# A nanobody against the acetolactate synthase small subunit

The target is the acetolactate synthase small subunit from Gammaproteobacteria.

Target sequence: MRRILSVLLENESGALSRVIGLFSQRGYNIESLTVAPTDDPTLSRMTIQTVGDEKVLEQIEKQLHKLVDVLRVSELGQGAHVRGKSCW

Starting nanobody, numbered sequentially rather than by an antibody scheme: QVQLVESGGGLVQAGGSLRLSCAASGIILSDYSVAWYRQDPGKQRALVARISRRGSTYYDDSVKGRFTISRDNAKNTVHLQMNSLKPEDTAVYYCNALGPYPDDDYWGQGTQVTVSS

Structure prediction before any mutation:
Amino acid sequence: MRRILSVLLENESGALSRVIGLFSQRGYNIESLTVAPTDDPTLSRMTIQTVGDEKVLEQIEKQLHKLVDVLRVSELGQGAHVRGKSCW
Amino acid sequence: QVQLVESGGGLVQAGGSLRLSCAASGIILSDYSVAWYRQDPGKQRALVARISRRGSTYYDDSVKGRFTISRDNAKNTVHLQMNSLKPEDTAVYYCNALGPYPDDDYWGQGTQVTVSS
Repeated sequence: MRRILSVLLENESGALSRVIGLFSQRGYNIESLTVAPTDDPTLSRMTIQTVGDEKVLEQIEKQLHKLVDVLRVSELGQGAHVRGKSCW
Repeated sequence: QVQLVESGGGLVQAGGSLRLSCAASGIILSDYSVAWYRQDPGKQRALVARISRRGSTYYDDSVKGRFTISRDNAKNTVHLQMNSLKPEDTAVYYCNALGPYPDDDYWGQGTQVTVSS
């Protein structure tokens, strides 16, 4: 199952490398990865498309939060994906 | 209950200095990316300075060399040292903390800084 993570990163040297290293070390899938600036020049948003079940995704989220450069992790499509859509 | 309280604002002559403090309760500021914003009358809040959880600092070009952001983790506070103040620095200054949990975006009530010529 494809899952999309939105990661808010502090713009520190090596931040991207550490996230990629985590995925590589643990064998997590990366279907795609993009990094875009935010309106705060000290923060970037990384979008990671991966494949896994709920258990794998929970593990990925927990491991990402251990990285000092990772400020926030959210899964898109659990509420944050409801752009311009009234579901209720 | 999370609360951020700014202090240290006031009236000062141009060329003077002020030291703002942001004291937190309900959170540990060392886990947060902390910033100072300011709001001019009738305008949106603008980022002045930010200190990351690692201690890296950012300053808006208009304050570089004059302002210094710092942490005191033992006191659970963040400071903004403002030197060589100009009338253009007159604004309400707000403390902001961004944390690791969803909706973990906290703001203080603000402290007025007024710089007279």

Every structure and outcome here is a model's prediction, untested by experiment.

## The CDR2 loop and the base of CDR3

Round 1 changes the binder's Ser56 to Thr, in CDR2, and predicted binding stays put. Thr keeps the hydroxyl and adds a methyl group, but neither version can be placed reliably on the target. The starting design remains the incumbent, the best design so far.

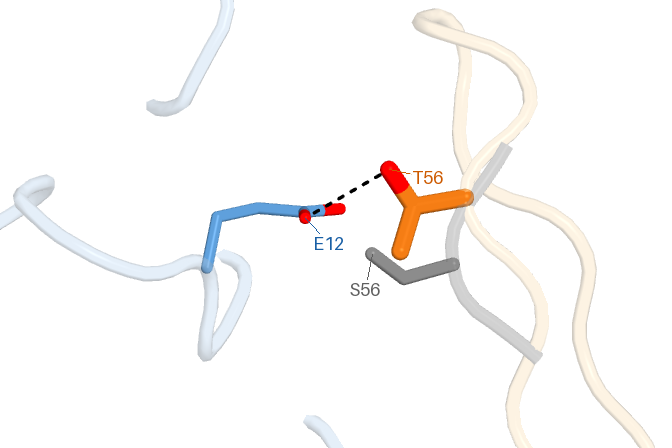
Ser56 to Thr near target Glu12, with the old side chain gray, the new one orange and target residues blue. Only one of the repeated predictions is pictured each time, with dashes for its possible hydrogen bonds; the text counts only contacts that most of the models share.

Swapped into the incumbent in round 2, Tyr58 to Leu impairs predicted binding. This CDR2 position gives up an aromatic ring and a hydroxyl, though without a trustworthy pose no lost contact can be named.

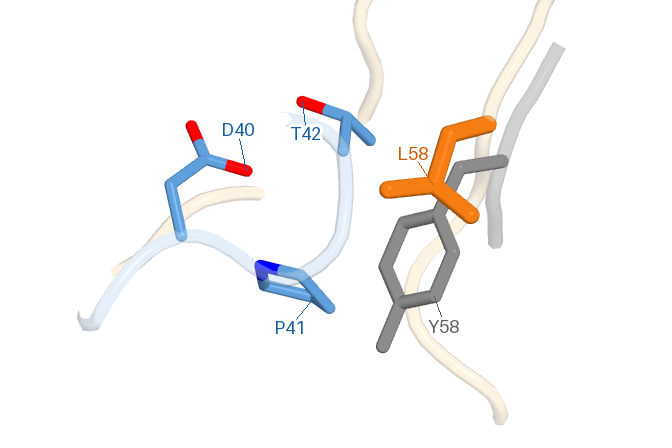
Tyr58 to Leu, with target Asp40, Pro41 and Thr42.

With Ser56 to Ile and, in CDR3, Leu98 to Tyr, the round 3 binder is expected to underperform the incumbent. One change removes a hydroxyl and the other adds a bulky ring. The pose stays uncertain, and their effects cannot be separated.

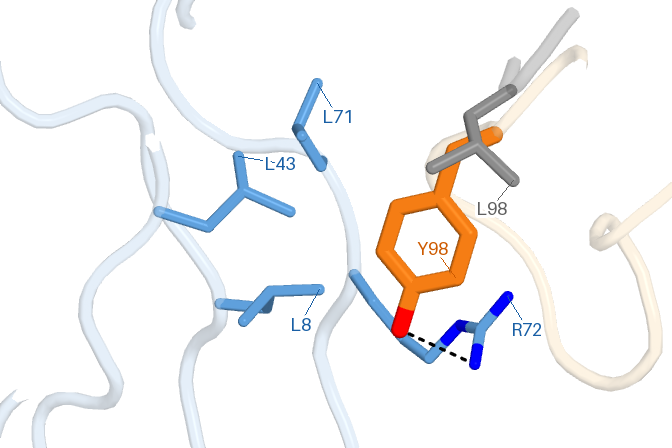
Leu98 to Tyr, with target Leu8, Leu43, Leu71 and Arg72.

What happens in round 4, with Arg53 to Lys and Tyr58 to Asp in CDR2, is that computed binding goes down. Position 53 stays positive while position 58 turns small and acidic. Again no dependable contacts explain the result.

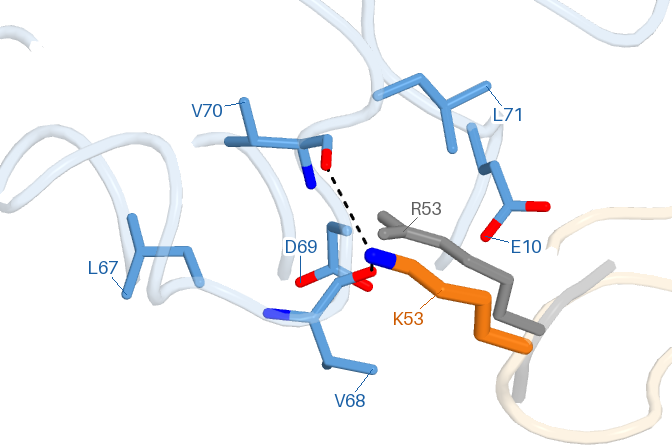
Arg53 to Lys, with target Glu10 and Leu67 through Leu71.

Round 5 swaps in Arg54 to Met and Leu98 to Trp, which together impair modelled binding. CDR2 loses a charge and CDR3 gains bulk, but the binder still has no settled position.

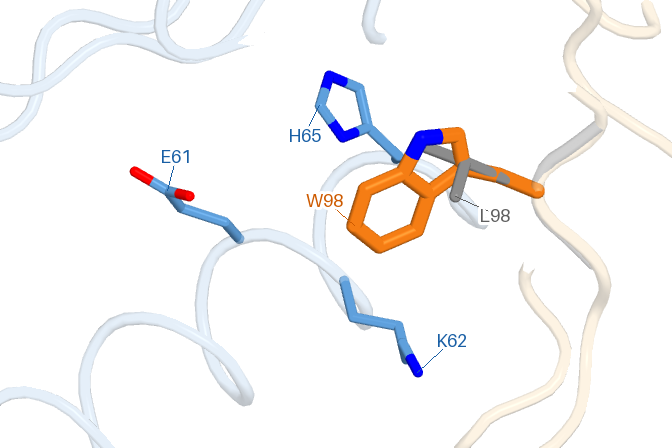
Leu98 to Trp, with the old binder laid onto the new pose beside target Glu61, Lys62 and His65.

Carrying Arg53 to Lys and Tyr58 to Trp, the round 6 binder is predicted to outbind the incumbent, and a credible pose emerges. Lys53 lies against target Val68 and hydrogen-bonds to its backbone, while its own backbone bonds to target Glu10. Trp58 rests on target Pro41 and Thr42.

This design differs from that of round 4 only at position 58, so Trp suits the site better than Asp, plausibly because it offers a broad surface and brings no negative charge toward target Asp40. Both changes are carried forward.

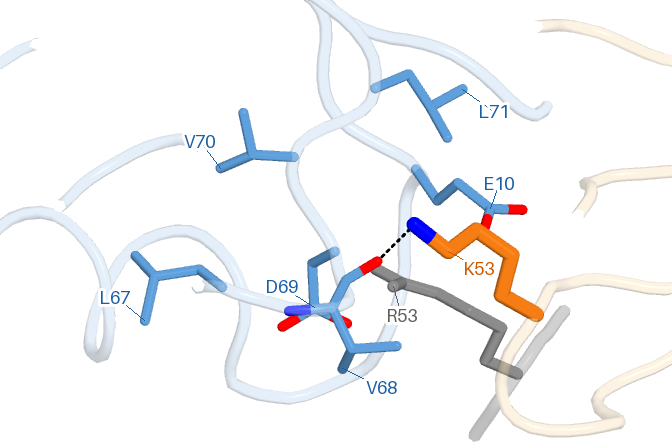
Arg53 to Lys, with target Glu10, Val68 and neighboring residues.

## The target's Glu12 and Arg72 flanks

In round 7, with Arg54 to Lys and Ser56 to Lys, predicted binding goes down. In the incumbent, Arg54 lies against target Glu12 and Val68 and forms a salt bridge with target Asp69, despite the like charge of target Arg18 nearby. Ser56 hydrogen-bonds to target Glu12. The variant cannot be placed reliably, which suggests that positive charge alone does not replace these interactions.

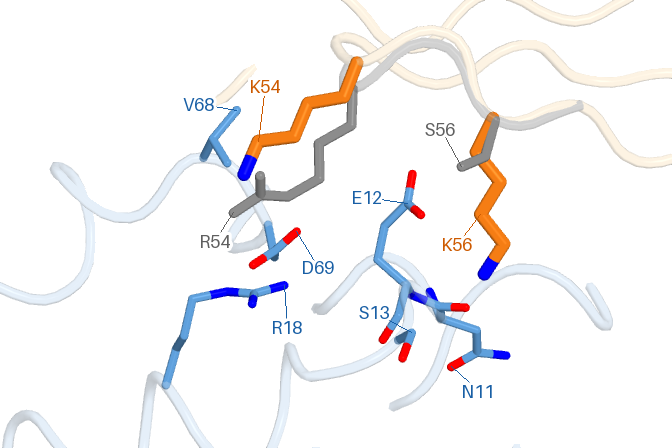
Arg54 to Lys and Ser56 to Lys, laid onto the earlier pose near target Glu12, Arg18, Val68 and Asp69.

Introduced into CDR3 in round 8, Pro100 to Tyr and Pro102 to Gln leave predicted binding essentially unaltered. Pro100 only grazes target His65, Leu71 and Arg72, whereas Tyr100 settles against His65. Gln102, like the proline, just brushes target Arg72, and the binder's Leu98 gains contact with target Leu71. The extra packing brings no clear benefit, and the incumbent stands.

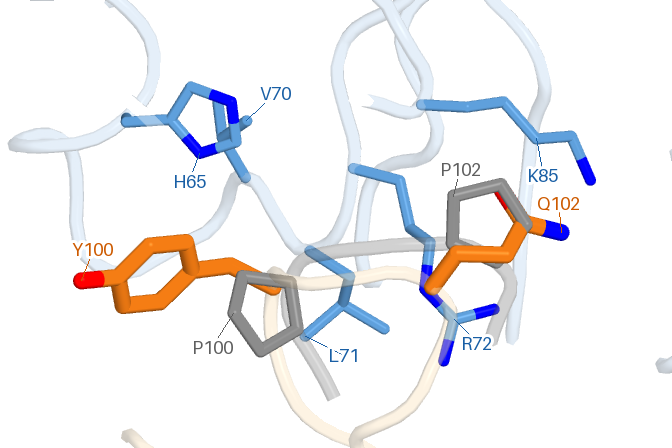
Pro100 to Tyr and Pro102 to Gln, with target His65, Leu71 and Arg72.

As long as it includes Ser56 to Asn, the change in round 9, the binder is expected to underperform the incumbent. The serine's hydrogen bond to target Glu12 gives way to an uncertain pose. Asn can also donate hydrogen bonds, so its longer, flat amide may simply have the wrong geometry.

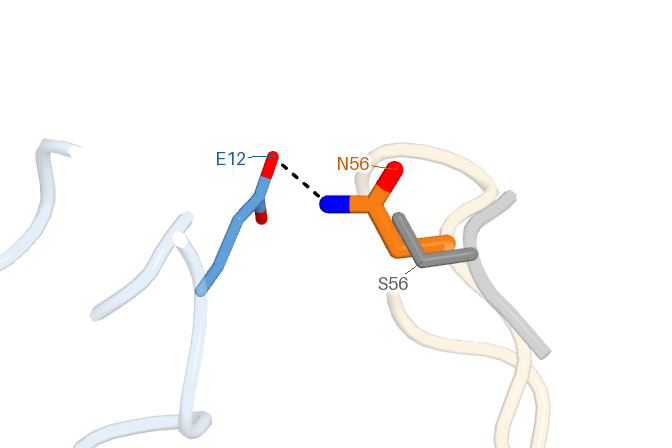
Ser56 to Asn, with target Glu12.

With Asp104 to Ser in round 10, computed binding goes up. Asp104, in CDR3, has no lasting contact with the target, whereas Ser104 hydrogen-bonds through its backbone to target Arg72. The binder's Leu98 also comes to rest on target Leu71. Since the new bond does not use the side chain, the change may work by letting the loop settle differently. Ser104 joins the incumbent.

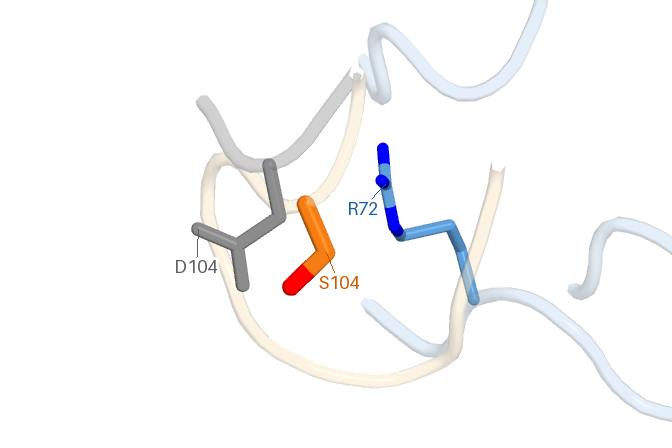
Asp104 to Ser, with target Arg72.

## The target's Asp40 and Thr42 loop

Swapped in together in round 11, Arg50 to Tyr and Pro100 to His severely impair predicted binding. Arg50, in CDR2, forms a salt bridge with target Asp40 and both hydrogen-bonds to and lies against target Thr42. In this incumbent, Pro100 touches target Leu71 and bonds through its backbone to target His65. The variant has no reliable pose. Loss of the salt bridge is a likely cause, though His100 may contribute.

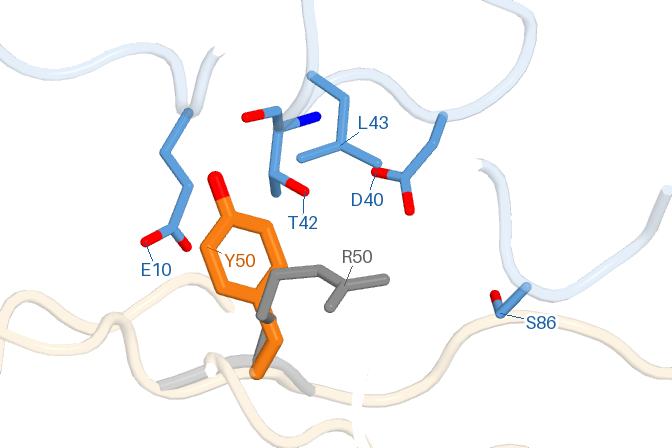
Arg50 to Tyr, laid onto the earlier pose near target Glu10, Asp40, Thr42 and Leu43.

With Trp58 to Arg and, in CDR3, Asp105 to Asn, the round 12 binder is predicted to outbind the incumbent. Arg58 gives up the tryptophan's contact with target Pro41, keeps Thr42, and reaches target Asn11, lying against it and hydrogen-bonding to its backbone. Asn105, like Asp105, only skims target Arg72.

Elsewhere, the binder's framework Leu47 meets target Asp40 and Thr42, and Arg50 meets target Leu43, while Gly99 and Ser104 lose their backbone bonds to target Arg72. The new contacts seem to outweigh the lost ones, and both changes are kept.

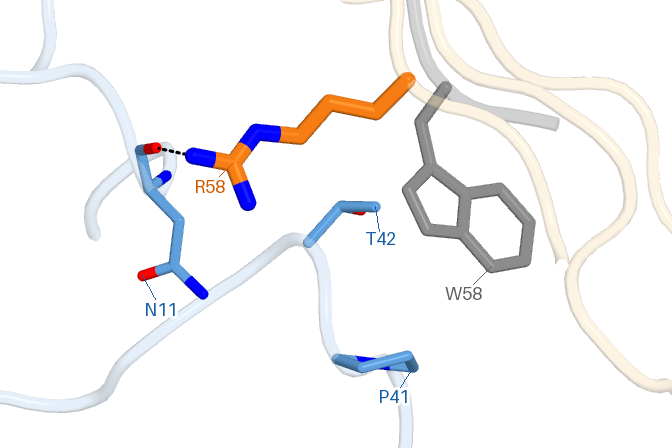
Trp58 to Arg, with target Asn11, Pro41 and Thr42.

Round 13 changes Arg50 to Asn, and modelled binding falls steeply. In place of the arginine's contacts with target Asp40, Thr42 and Leu43, there is no dependable pose. This lone change shows that the model relies on Arg50, probably because a short, neutral amide supplies neither its reach nor its charge.

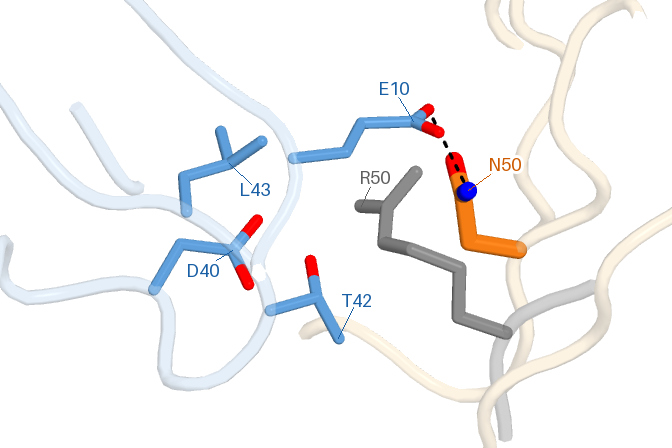
Arg50 to Asn, with target Glu10, Asp40, Thr42 and Leu43.

Placed in the incumbent in round 14, Arg50 to Ile and Ser56 to Tyr greatly weaken predicted binding. Ile cannot form a salt bridge with target Asp40, and Tyr holds its hydroxyl much farther out than the serine that bonds to target Glu12. The pose becomes uncertain, and either change could be responsible.

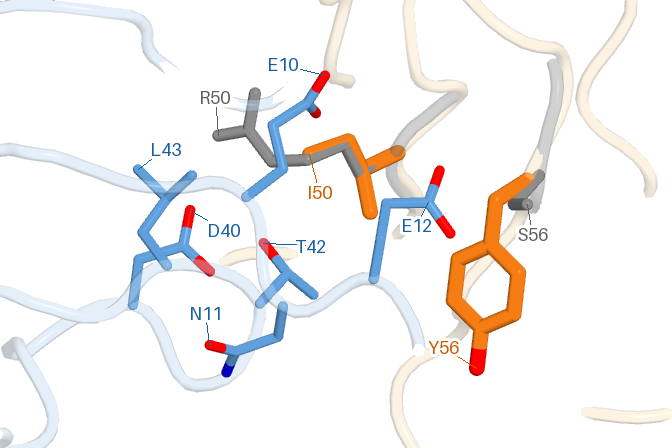
Arg50 to Ile and Ser56 to Tyr, laid onto the earlier pose near target Glu12, Asp40 and Thr42.

## Across the face from Glu12 to His65

Given Ser56 to Thr and Pro100 to Gly, the round 15 binder is expected to outbind the incumbent. Thr56 keeps the hydrogen bond to target Glu12 and adds packing against it. Neither Pro100 nor Gly100 holds a steady contact here. The binder's Asp103 now lies against target His65 and hydrogen-bonds to it, and Ser52 meets target Glu10, while Leu47 leaves target Pro41.

Glycine's flexibility may help CDR3 adjust. Thr56 alone made little difference in round 1, in a different background, so the credit cannot be divided. Both changes go forward.

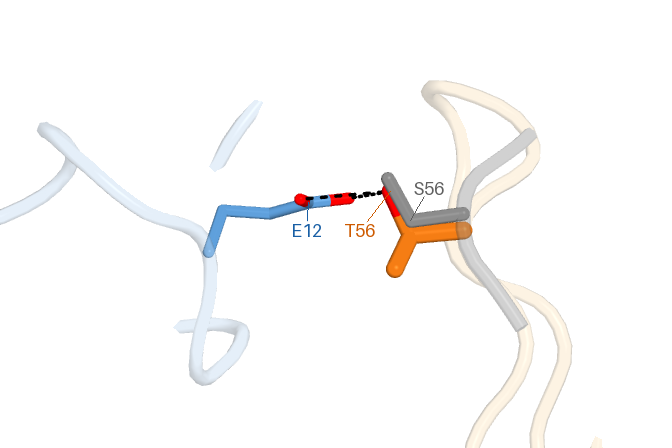
Ser56 to Thr, with target Glu12.

What happens in round 16, with Arg50 to Met and Asp103 to Tyr, is that predicted binding drops sharply. Met is long but has no charge to offer target Asp40. Tyr displaces an aspartate that lies against target His65 and Arg72 and hydrogen-bonds to His65 and the backbone of target Val73. With both polar anchors replaced, the binder can no longer be placed reliably, and the cost of Tyr103 alone is unknown.

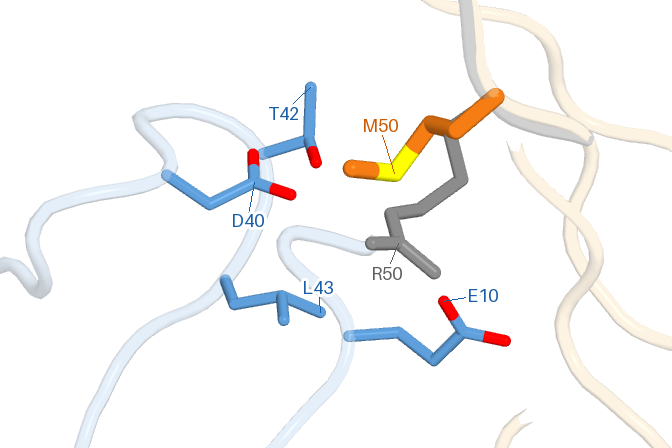
Arg50 to Met, laid onto the earlier pose near target Glu10, Asp40, Thr42 and Leu43.

Swapped in for round 17, Arg58 to Phe badly impairs computed binding. The ring rests on target Pro41 and Thr42, as Trp did, but cannot make the arginine's hydrogen bond to the backbone of target Asn11. The binder's Leu47 also loses target Asp40 and Thr42, and Arg50 loses target Leu43. These contacts arrived in round 12, which suggests that Arg58 supports its neighbors in a way that ring packing does not.

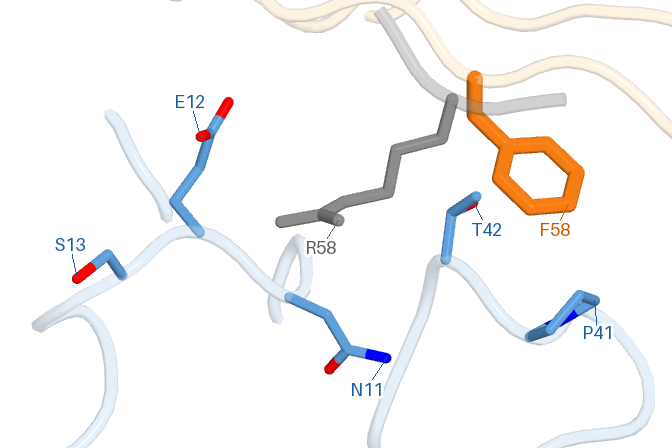
Arg58 to Phe, with target Asn11, Pro41 and Thr42.

With Ser52 to Ala and Lys53 to Arg, the round 18 binder is predicted to track the incumbent closely. Ala52 loses the serine's hydrogen bond to target Glu12 and only brushes Glu10 and Glu12. Arg53 keeps the lysine's contacts and adds a bond to the backbone of target Val70, while framework Tyr37 gains packing on target Asp40. Gains and losses may cancel, and the incumbent stays.

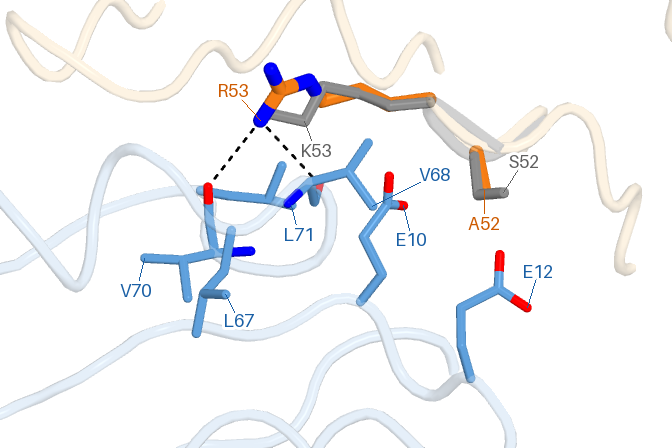
Ser52 to Ala and Lys53 to Arg, with target Glu10, Glu12, Val68, Val70 and Leu71.

In round 19, with Lys53 to Thr, modelled binding goes down. Thr53 retains the hydrogen bonds to target Glu10 and the Val68 backbone but loses the packing on target Val68 and Leu71. The binder's Thr56 and Asp103 also stop packing on target Glu12 and His65, respectively. The long stem shared by Lys and Arg therefore seems to matter, and Lys53 is retained.

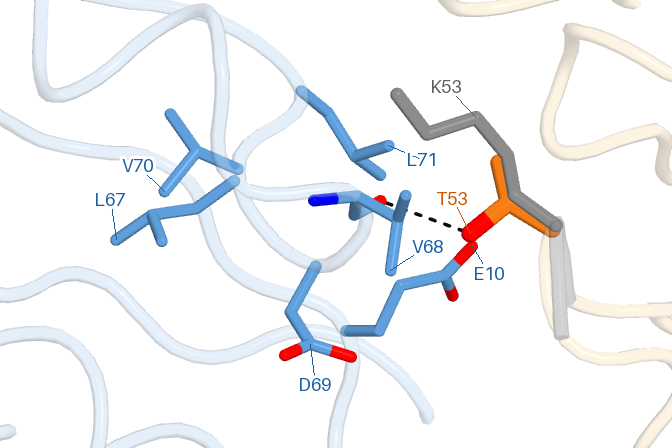
Lys53 to Thr, with target Glu10, Val68 and Leu71.

## The assembled interface

The best design is that of round 15, with Lys53, Thr56, Arg58, Gly100, Ser104 and Asn105. It has a well-defined modelled interface and is predicted to bind far better than the start.

Final sequence: QVQLVESGGGLVQAGGSLRLSCAASGIILSDYSVAWYRQDPGKQRALVARISKRGTTRYDDSVKGRFTISRDNAKNTVHLQMNSLKPEDTAVYYCNALGGYPDSNYWGQGTQVTVSS

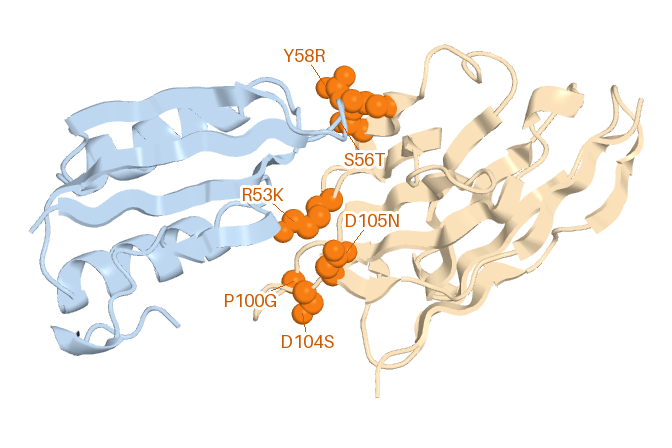
The final complex, with the target pale blue, the binder pale orange and side chains that differ from the start as orange spheres.

The predictions favor a binder whose CDR2 meets an acidic surface with long, basic side chains. Arg50 pairs with target Asp40, Arg54 pairs with target Asp69, and Arg58 reaches the backbone of target Asn11. Position 53 is best long, Lys or probably Arg, to cover target Val68 and Leu71. Target Glu12 is served by small hydroxyl residues, Ser52 and Thr56.

Around this core, the binder's Ser33 hydrogen-bonds to target Glu10, and framework Tyr37 and Leu47 meet the target's Asp40 loop. In CDR3, Leu98 covers target Leu8 and Leu71, while Tyr101 and Asp103 engage target His65. Ser is preferred to Asp at 104, and positions 100 and 102 appear more tolerant.

The predictions argue most strongly against replacing Arg50 or trading Arg58 for Phe. They also disfavor shortening position 53 to Thr and putting Asn at 56. Larger residues at 56, aromatic rings at 98 and replacements for Arg54 or Asp103 merit caution, although each fared badly only alongside another change.